Side-chain swaps in a minibinder against a Bythopirellula ribosomal protein

The target was the sigma 54 modulation protein / S30EA ribosomal protein from Bythopirellula.

Target sequence: MRLSTRFKGIDRSGNLQSLIERRIYFALSRFSPRVTSVSVVVEDINGDRGGIDKRCQISIKLDRKDELRVDATHADVEGAVSLAANRAGRIVQRKLELWRSAQRQCKHSQKPTEQYDDVIPTD

Starting binder: PEFEFEKLVKEAKKLIEELPVDDKKRKMFYREIEDITNQSDEFKIENIKNALNFAKYLRKKLKEAQ

Predicted starting complex, target first:
């Protein structure tokens, strides 16, 4: 899984870079090898005004050329990164579950103990 | 919620100690758990669940490699 980071209006620091790497790694590494690359952009939207003014955009490339994107905003950059990373994990999981469900319908069984031979389709 | 977090931390630490992973990966897990513990309550639960789920993934993957 390749990770790139970009900072817009926020100073790059070793601590922030390490935080982003850890949040992405722990949110997305369980989906390896399906995730090939991740691009993270952190941005200060308003700069001078309080409130929700940090944005994190995460773009995820899957091994079948699918690309997913999430955005999150928060009062601080660490919160924006955490929200975006967690949304990324949930969206990737949802995507992969949909692929598994489609494949399961074709293959009939996901687990040896679950047999649908006894189930009569209503439609 | 504080009891749920503490339970999840214990579970994650126990699991990563039991896994035959290299020192680099084990150190990365402990570092993440420490950082999560210092986070605001807003993020603690989901972030510790991510760490736990990743540790469970590694366990499953290592069993499949036998």
């Amino acid at each position: 899984m390749r990770l790139s980071t970009r900072f817009k209006g926020i100073d790059r620091s070793g601590n922030l870079q390490s935080l982003i790497e850890r949040r992405i790694y722990f949110a997305l590494s369980r989906f390896s090898p399906r995730v090939t690359s991740v691009s993270v952009v952190v941005e200060d939207i308003n700069g001078d005004r309080g409130g929700i003014d940090k944005r994190c955009q995460i773009s995820i490339k899957l091994d079948r050329k699918d690309e997913l994107r999430v955005d999150a905003t928060h009062a601080d950059v660490e919160g924006a990164v955490s929200l975006a990373a967690n949304r990324a994990g949930r969206i990737v999981q949802r995507k992969l579950e949909l692929w598994r469900s489609a494949q399961r319908q074709c293959k009939h069984s996901q687990k040896p103990t679950e047999q649908y031979d006894d189930v009569i389709p209503t439609d | 919620p504080e009891f749920e977090f503490e339970k999840l931390v214990k579970e994650a630490k126990k699991l990563i100690e039991e896994l035959p992973v290299d020192d680099k990966k084990r150190k990365m897990f402990y570092r993440e758990i420490e950082d999560i513990t210092n986070q605001s309550d807003e993020f603690k639960i989901e972030n510790i669940k991510n760490a736990l789920n990743f540790a469970k993934y590694l366990r499953k993957k290592l069993k499949e490699a036998q």

Nothing was measured in a laboratory; every structure and effect described here is a computed prediction.

1. The first variant combined F43I and E46D and was predicted to bind far worse than the starting design. In the binder's third helix, Phe43 had rested on the target's Gly79, Ser82 and Leu83, while Glu46 lay against Asn86 and formed a salt bridge with Arg90. With both shortened, no reliable binding arrangement emerged, and neither swap could be singled out.

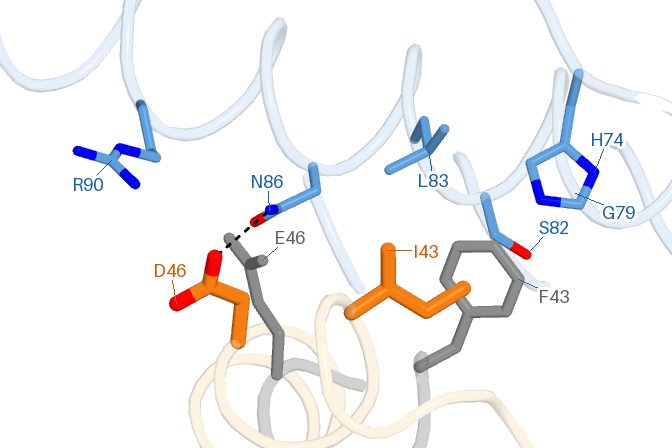
F43I and E46D near the target's Leu83, Asn86 and Arg90, with old side chains gray, new ones orange and target residues blue. Here and below, any dashes link polar atoms that lie close in one sampled model; only those that persist from model to model count as bonds in the text.

2. Pairing E46D with A55V was predicted to destabilize the complex severely. The binder's Ala55, also in the third helix, had made no consistent target contact, and the variant's placement was uncertain. A β-branched valine may have disturbed the helix while the shorter acid had less reach toward the target's Arg90.

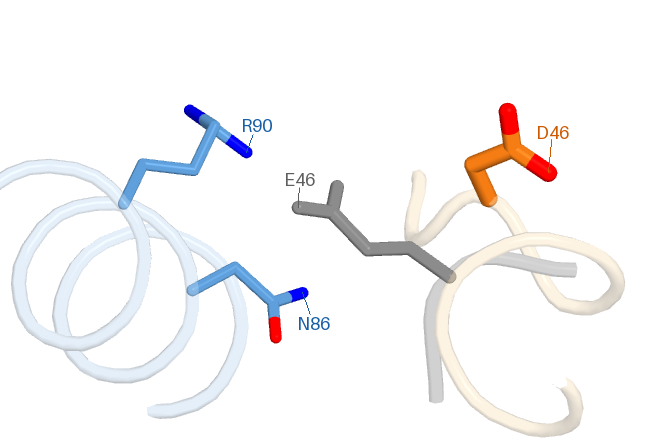
E46D, overlaid on the parent's pose, with the target's Asn86 and Arg90.

3. R31Q, F43I and E46D together were predicted to bind much worse. Glutamine removed a positive charge from the binder's second helix, close to the target's Arg22. Any relief of repulsion was insufficient to rescue the other two swaps, and the docking remained unresolved.

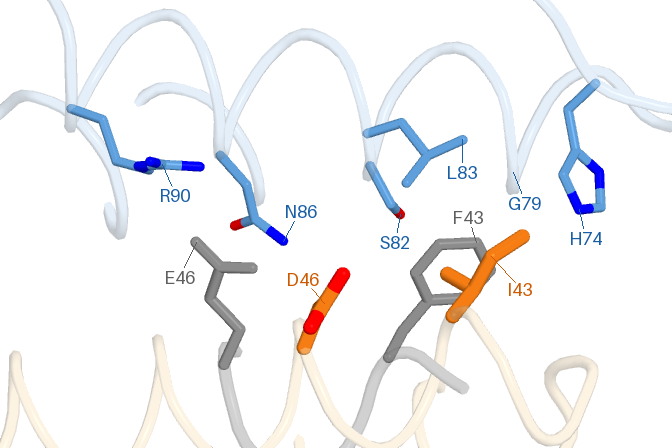
F43I and E46D beside the target's Ser82, Leu83, Asn86 and Arg90.

4. E17D with E46D left predicted binding essentially unchanged. Binder residue 17, in the first helix, had no lasting target contact in either form. Asp46 no longer packed against the target's Arg90 but kept the salt bridge and the contact with Asn86. The shorter acid was thus tolerated here, suggesting that it had not caused the earlier losses alone. The starting design remained the parent sequence.

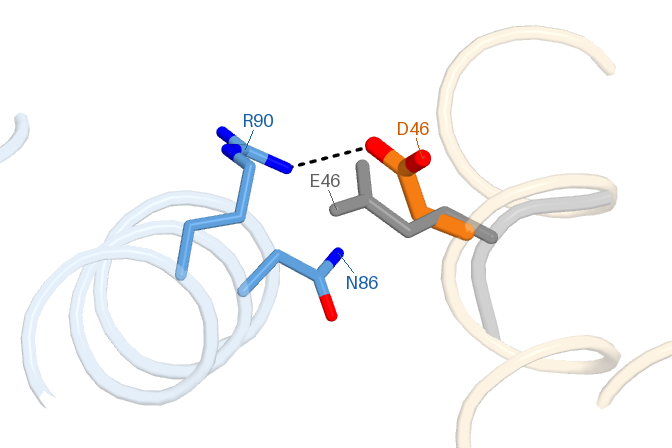
E46D with the target's Asn86 and Arg90.

5. A large predicted destabilization followed F29M, F43W and E46Y. The binder's Phe29, in the second helix, had lain against the target's Phe26. The swaps removed that ring, enlarged residue 43 and eliminated the acid facing the target's Arg90. Any of these could have mattered, as no dependable complex was modelled.

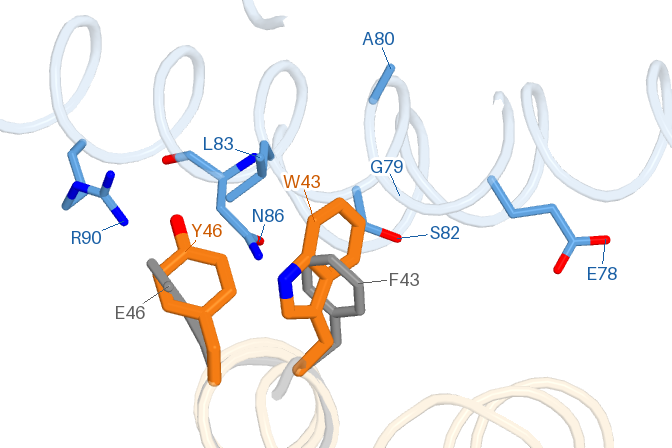
F43W and E46Y, overlaid on the parent's pose, near the target's Ser82, Leu83 and Arg90.

6. The variant carrying F29A and E46K was predicted to bind far worse. It could not be placed with confidence, but the chemistry suggested two liabilities: alanine offered little surface to the target's Phe26, and lysine would set a positive charge beside the target's Arg90.

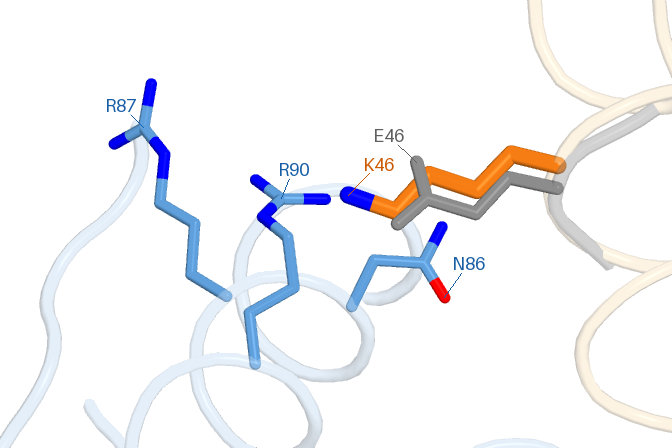
E46K, overlaid on the parent's pose, with the target's Asn86, Arg87 and Arg90.

7. D35S and N50W were predicted to destabilize the complex greatly. The binder's Asp35, in the second helix, had formed a salt bridge with the target's Arg22. Its Asn50, in the third, had touched the target's Ala27 and hydrogen-bonded to Asn86. No clear binding mode remained, plausibly because serine lacked the charge and tryptophan was too bulky for that polar site.

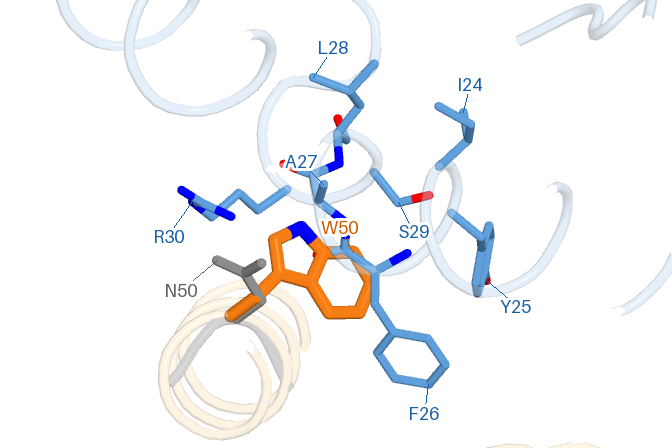
N50W, overlaid on the parent's pose, near the target's Phe26, Ala27 and Arg30.

8. With R31Q, Q39M and N47S, the binder was predicted to bind better. Gln31 only grazed the target's Arg22, without the former clash of charges, and the binder's Glu32 gained packing against that arginine. In the binder's loop, Met39 lay against the target's Arg23, which glutamine had scarcely reached. Ser47 gave up the asparagine's hydrogen bond to the target's Asn86. Reduced repulsion and added packing may have outweighed that loss, although no swap was isolated. This variant became the parent sequence.

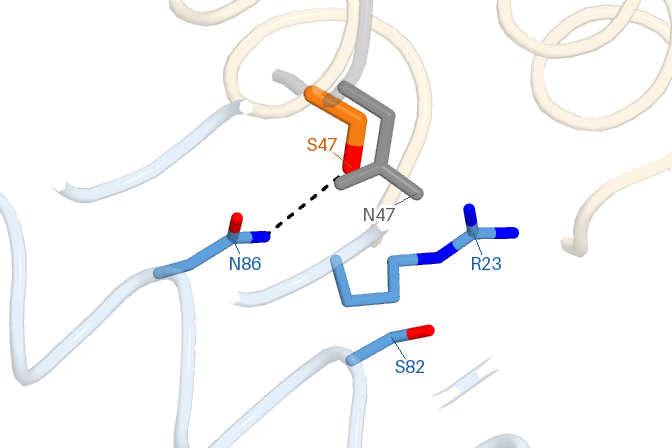
N47S with the target's Arg23, Ser82 and Asn86.

9. F29T with E46T was predicted to bind much worse than the new parent sequence. Threonine could supply neither an aromatic face for the target's Phe26 nor a charge for its Arg90, which may explain why the binder found no well-defined position.

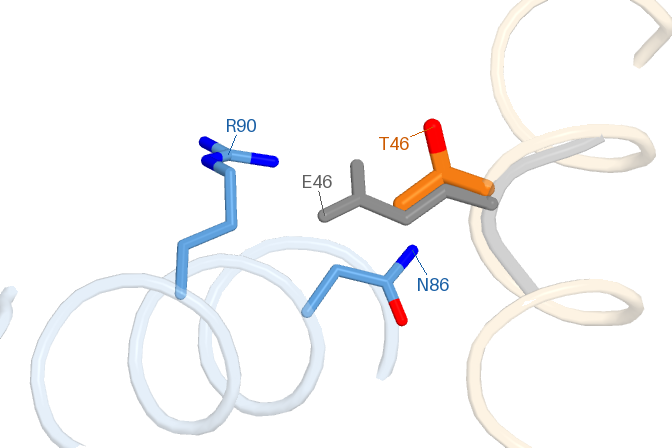
E46T, overlaid on the parent's pose, with the target's Asn86 and Arg90.

10. T37A and F54A were predicted to stabilize the complex. Binder residue 37, in the second helix, made no regular target contact before or after. In the third helix, Ala54 still touched the target's Phe26 but no longer Ser29. The binder's Met28, Phe29 and Tyr57 gained contacts with the target's Arg22, Tyr25 and Ser29, respectively. Others disappeared, including a hydrogen bond from the binder's Glu42 to the target's His74. Removing the ring may have let the helices settle differently, though alanine's helix preference at position 37 could also have helped. Both swaps entered the parent sequence.

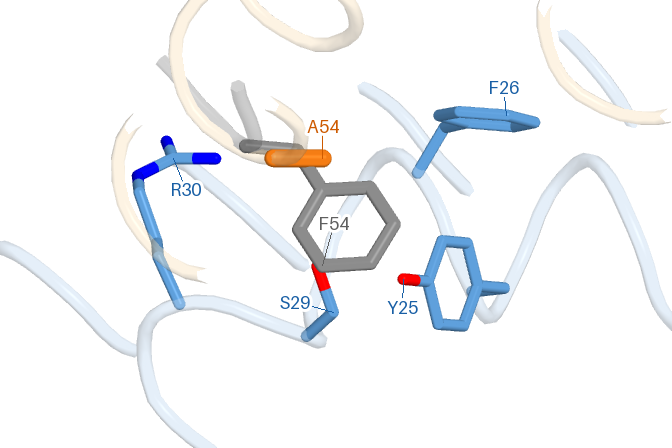
F54A with the target's Tyr25, Phe26, Ser29 and Arg30.

11. Predicted binding was far worse with F43V, E46W and A54Y. The binder's Val43 still met the target's Leu83, and Trp46 lay against Asn86 and Arg90 but could not form the salt bridge. Tyr54 reached the target's Ser29, while the binder's Met28, Phe29 and Tyr57 each lost a contact. The missing charge and the restored ring were both plausible causes.

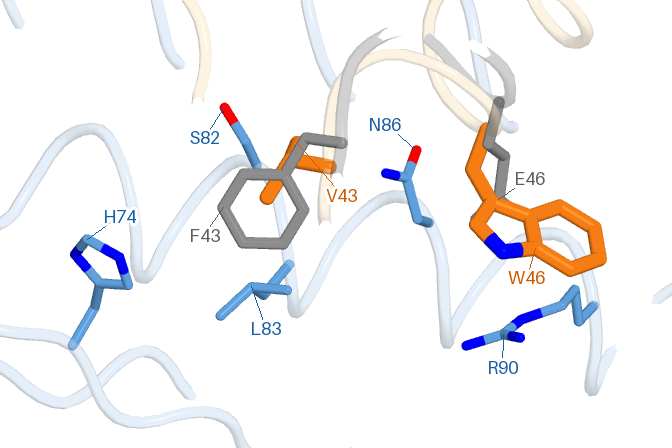
E46W and F43V near the target's Leu83, Asn86 and Arg90.

12. Combining K25L with E46D was predicted to destabilize the complex sharply. The binder's Lys25, in the second helix, had only brushed the target's Tyr25, and the variant gave no trustworthy arrangement. Since Asp46 had been tolerated once, these contacts did not explain so large a loss.

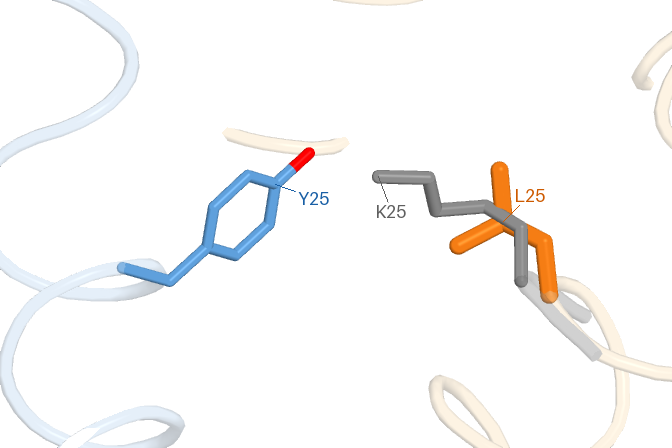
K25L, overlaid on the parent's pose, beside the target's Tyr25.

13. The swaps N50V and L58I were predicted to make the binder bind far worse. In its third helix, Val50 packed against the target's Phe26 and Ala27, and Ile58 against Tyr25. However, the hydrogen bond to the target's Asn86 was gone, as were contacts from the binder's Phe29 and Tyr57 to the target's Tyr25 and Pro33. New hydrophobic contact apparently did not compensate.

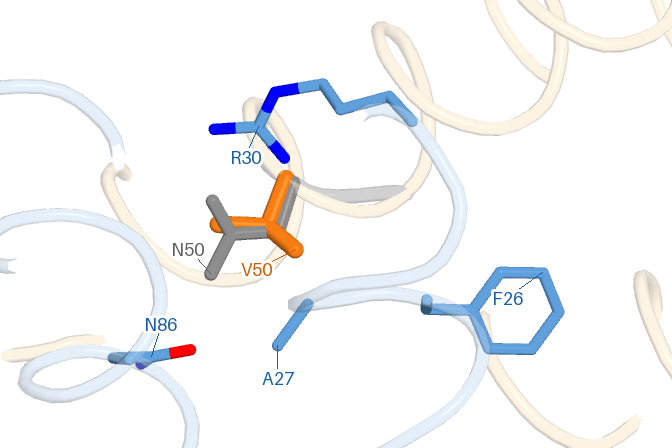
N50V, with the old binder overlaid on the new pose, near the target's Phe26, Ala27 and Asn86.

14. F29V, E46D and Y57E brought a large predicted destabilization. The binder's Phe29 had contacted the target's Tyr25 and Phe26, and its Tyr57, in the third helix, had covered Ser29, Arg30 and Pro33. No credible placement was found. Losing both rings probably cost more than a glutamate near the target's Arg30 could return.

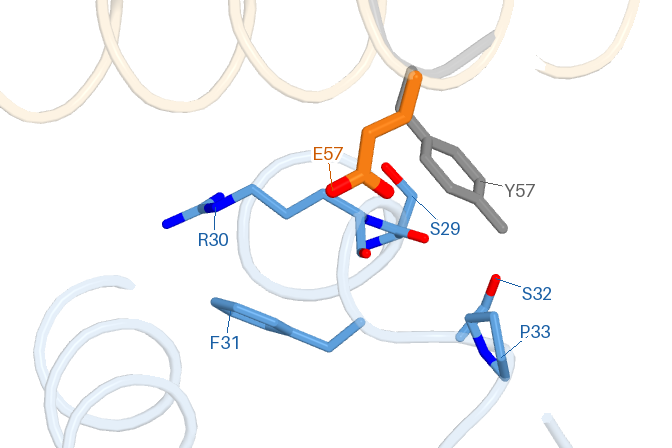
Y57E, overlaid on the parent's pose, with the target's Ser29, Arg30 and Pro33.

15. The F29L and E32D variant was predicted to bind much worse. The binder's Glu32, in the second helix, had bridged the target's Arg22 and Arg23 while lying against Phe26. Both swaps were conservative, yet the docking became uncertain, suggesting that this patch depended on ring shape, acid length or both.

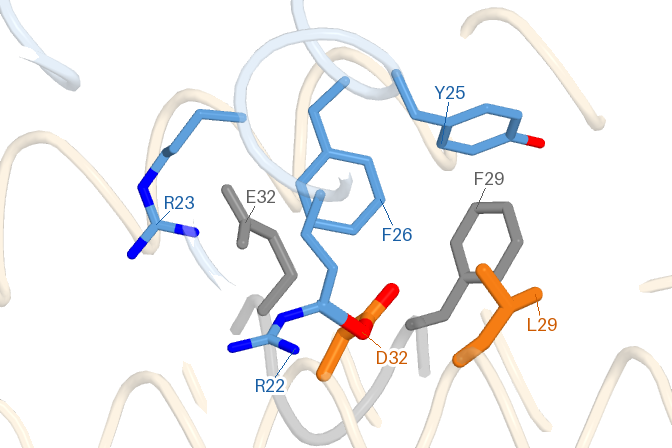
E32D and F29L with the target's Arg22, Arg23, Tyr25 and Phe26.

16. M39S with E46D was predicted to bind worse. The binder's Ser39 lost methionine's contact with the target's Arg23. Asp46 kept the salt bridge to the target's Arg90 but not the packing against it, and the binder's Phe43 gained contact with Ser82. Given the neutral fourth variant, the shortened loop residue was the likelier cause, though it was not tested alone.

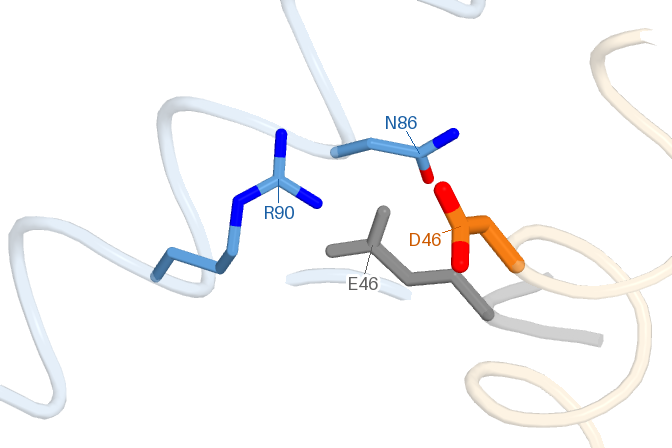
E46D beside the target's Asn86 and Arg90.

17. Together, E32D, E46M and A54V were predicted to destabilize the complex severely. They shortened the acid serving the target's Arg22 and Arg23, removed the charge facing Arg90, and added bulk beside Phe26. Without a reliable structure, their contributions could not be separated.

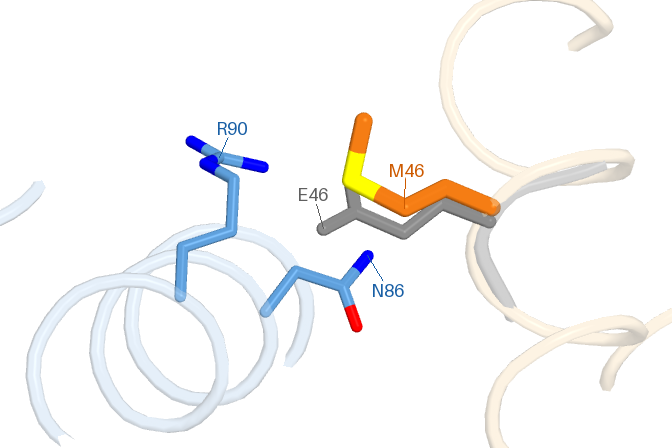
E46M, overlaid on the parent's pose, with the target's Asn86 and Arg90.

18. F29M and N50D were predicted to bind far worse. Methionine lacked the ring that had met the target's Tyr25 and Phe26. Aspartate resembled the binder's Asn50 in size but was charged and could not donate a side-chain hydrogen bond to the target's Asn86. Either change might explain the unsettled binding mode.

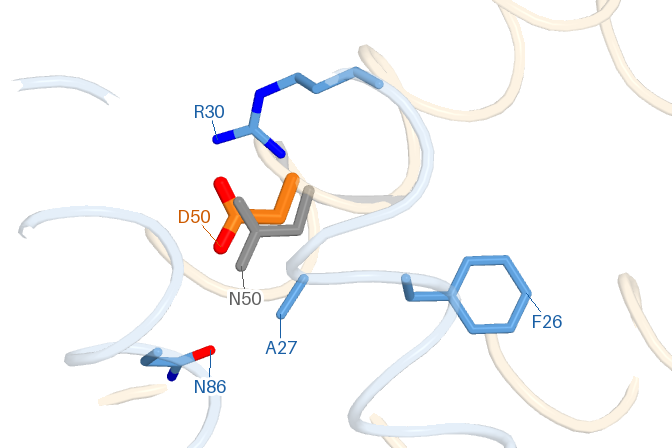
N50D, overlaid on the parent's pose, near the target's Phe26, Ala27 and Asn86.

19. F43I with A51I was predicted to stabilize the complex greatly. The binder's Ile43 contacted the target's Ser82 as well as Leu83, and Ile51, in the same helix, packed against Phe26, which alanine had hardly reached. The binder's Glu32 gained packing on the target's Arg22 and Arg23, Met39 shifted from Arg23 to Glu78, and Phe29 lost Tyr25. Fuller enclosure of the target's Phe26 was a plausible explanation, although neither swap was isolated. F43I had fared badly alongside E46D on the starting design, so its effect appeared to depend on context. Both swaps were kept.

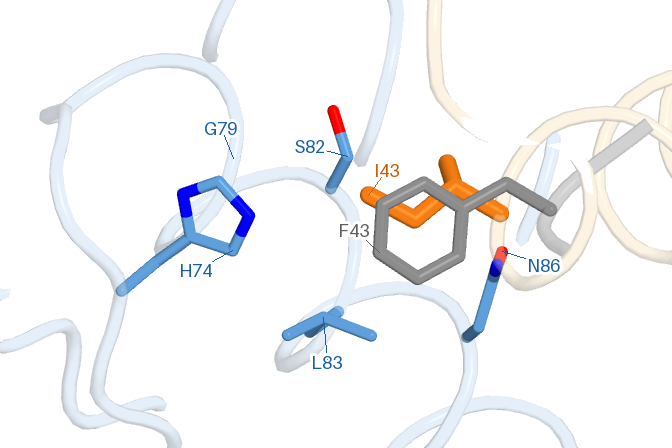
F43I with the target's Gly79, Ser82, Leu83 and Asn86.

That variant was the best overall and was predicted to bind far better than the starting design, with a confidently modelled interface. It carried R31Q, T37A, Q39M, F43I, N47S, A51I and F54A.

Final binder: PEFEFEKLVKEAKKLIEELPVDDKKRKMFYQEIEDIANMSDEIKIESIKNILNAAKYLRKKLKEAQ

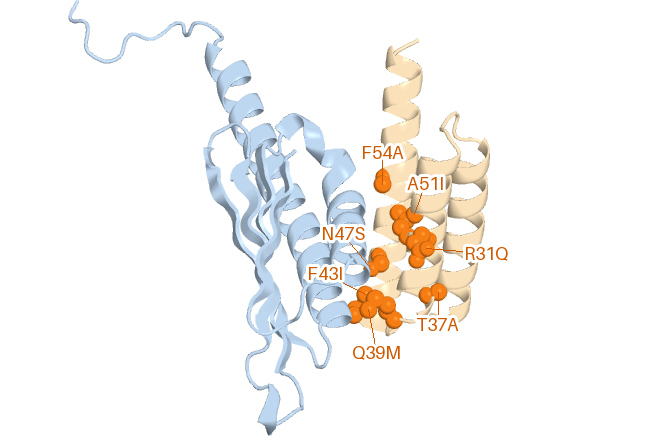
The whole final complex, with the target pale blue, the binder pale orange and side chains that differ from the start as orange spheres.

The predictions favored a binder that surrounded the target's Phe26 with Met28, Phe29, a larger aliphatic residue at 51 and a small one at 54. Around this patch, the target's arginines were matched by acids: the binder's Glu32 and Asp35 for Arg22 and Arg23, and Glu46 for Arg90, with neutral glutamine at 31. The target's Asn86 took hydrogen bonds from the binder's Asn50 and, in the final model, Ser47. The binder's Met39 and Ile43 covered the target's Glu78, Ser82 and Leu83, while Tyr57 lay across Ser29, Arg30 and Pro33.

The predictions argued against replacing the binder's Phe29 or Asn50, shortening Glu32, or removing the negative charge at 46, since every variant that did so fared far worse. Aspartate at 46 was tolerated only once. Because swaps always came in groups, these preferences remained inferences about combinations of residues.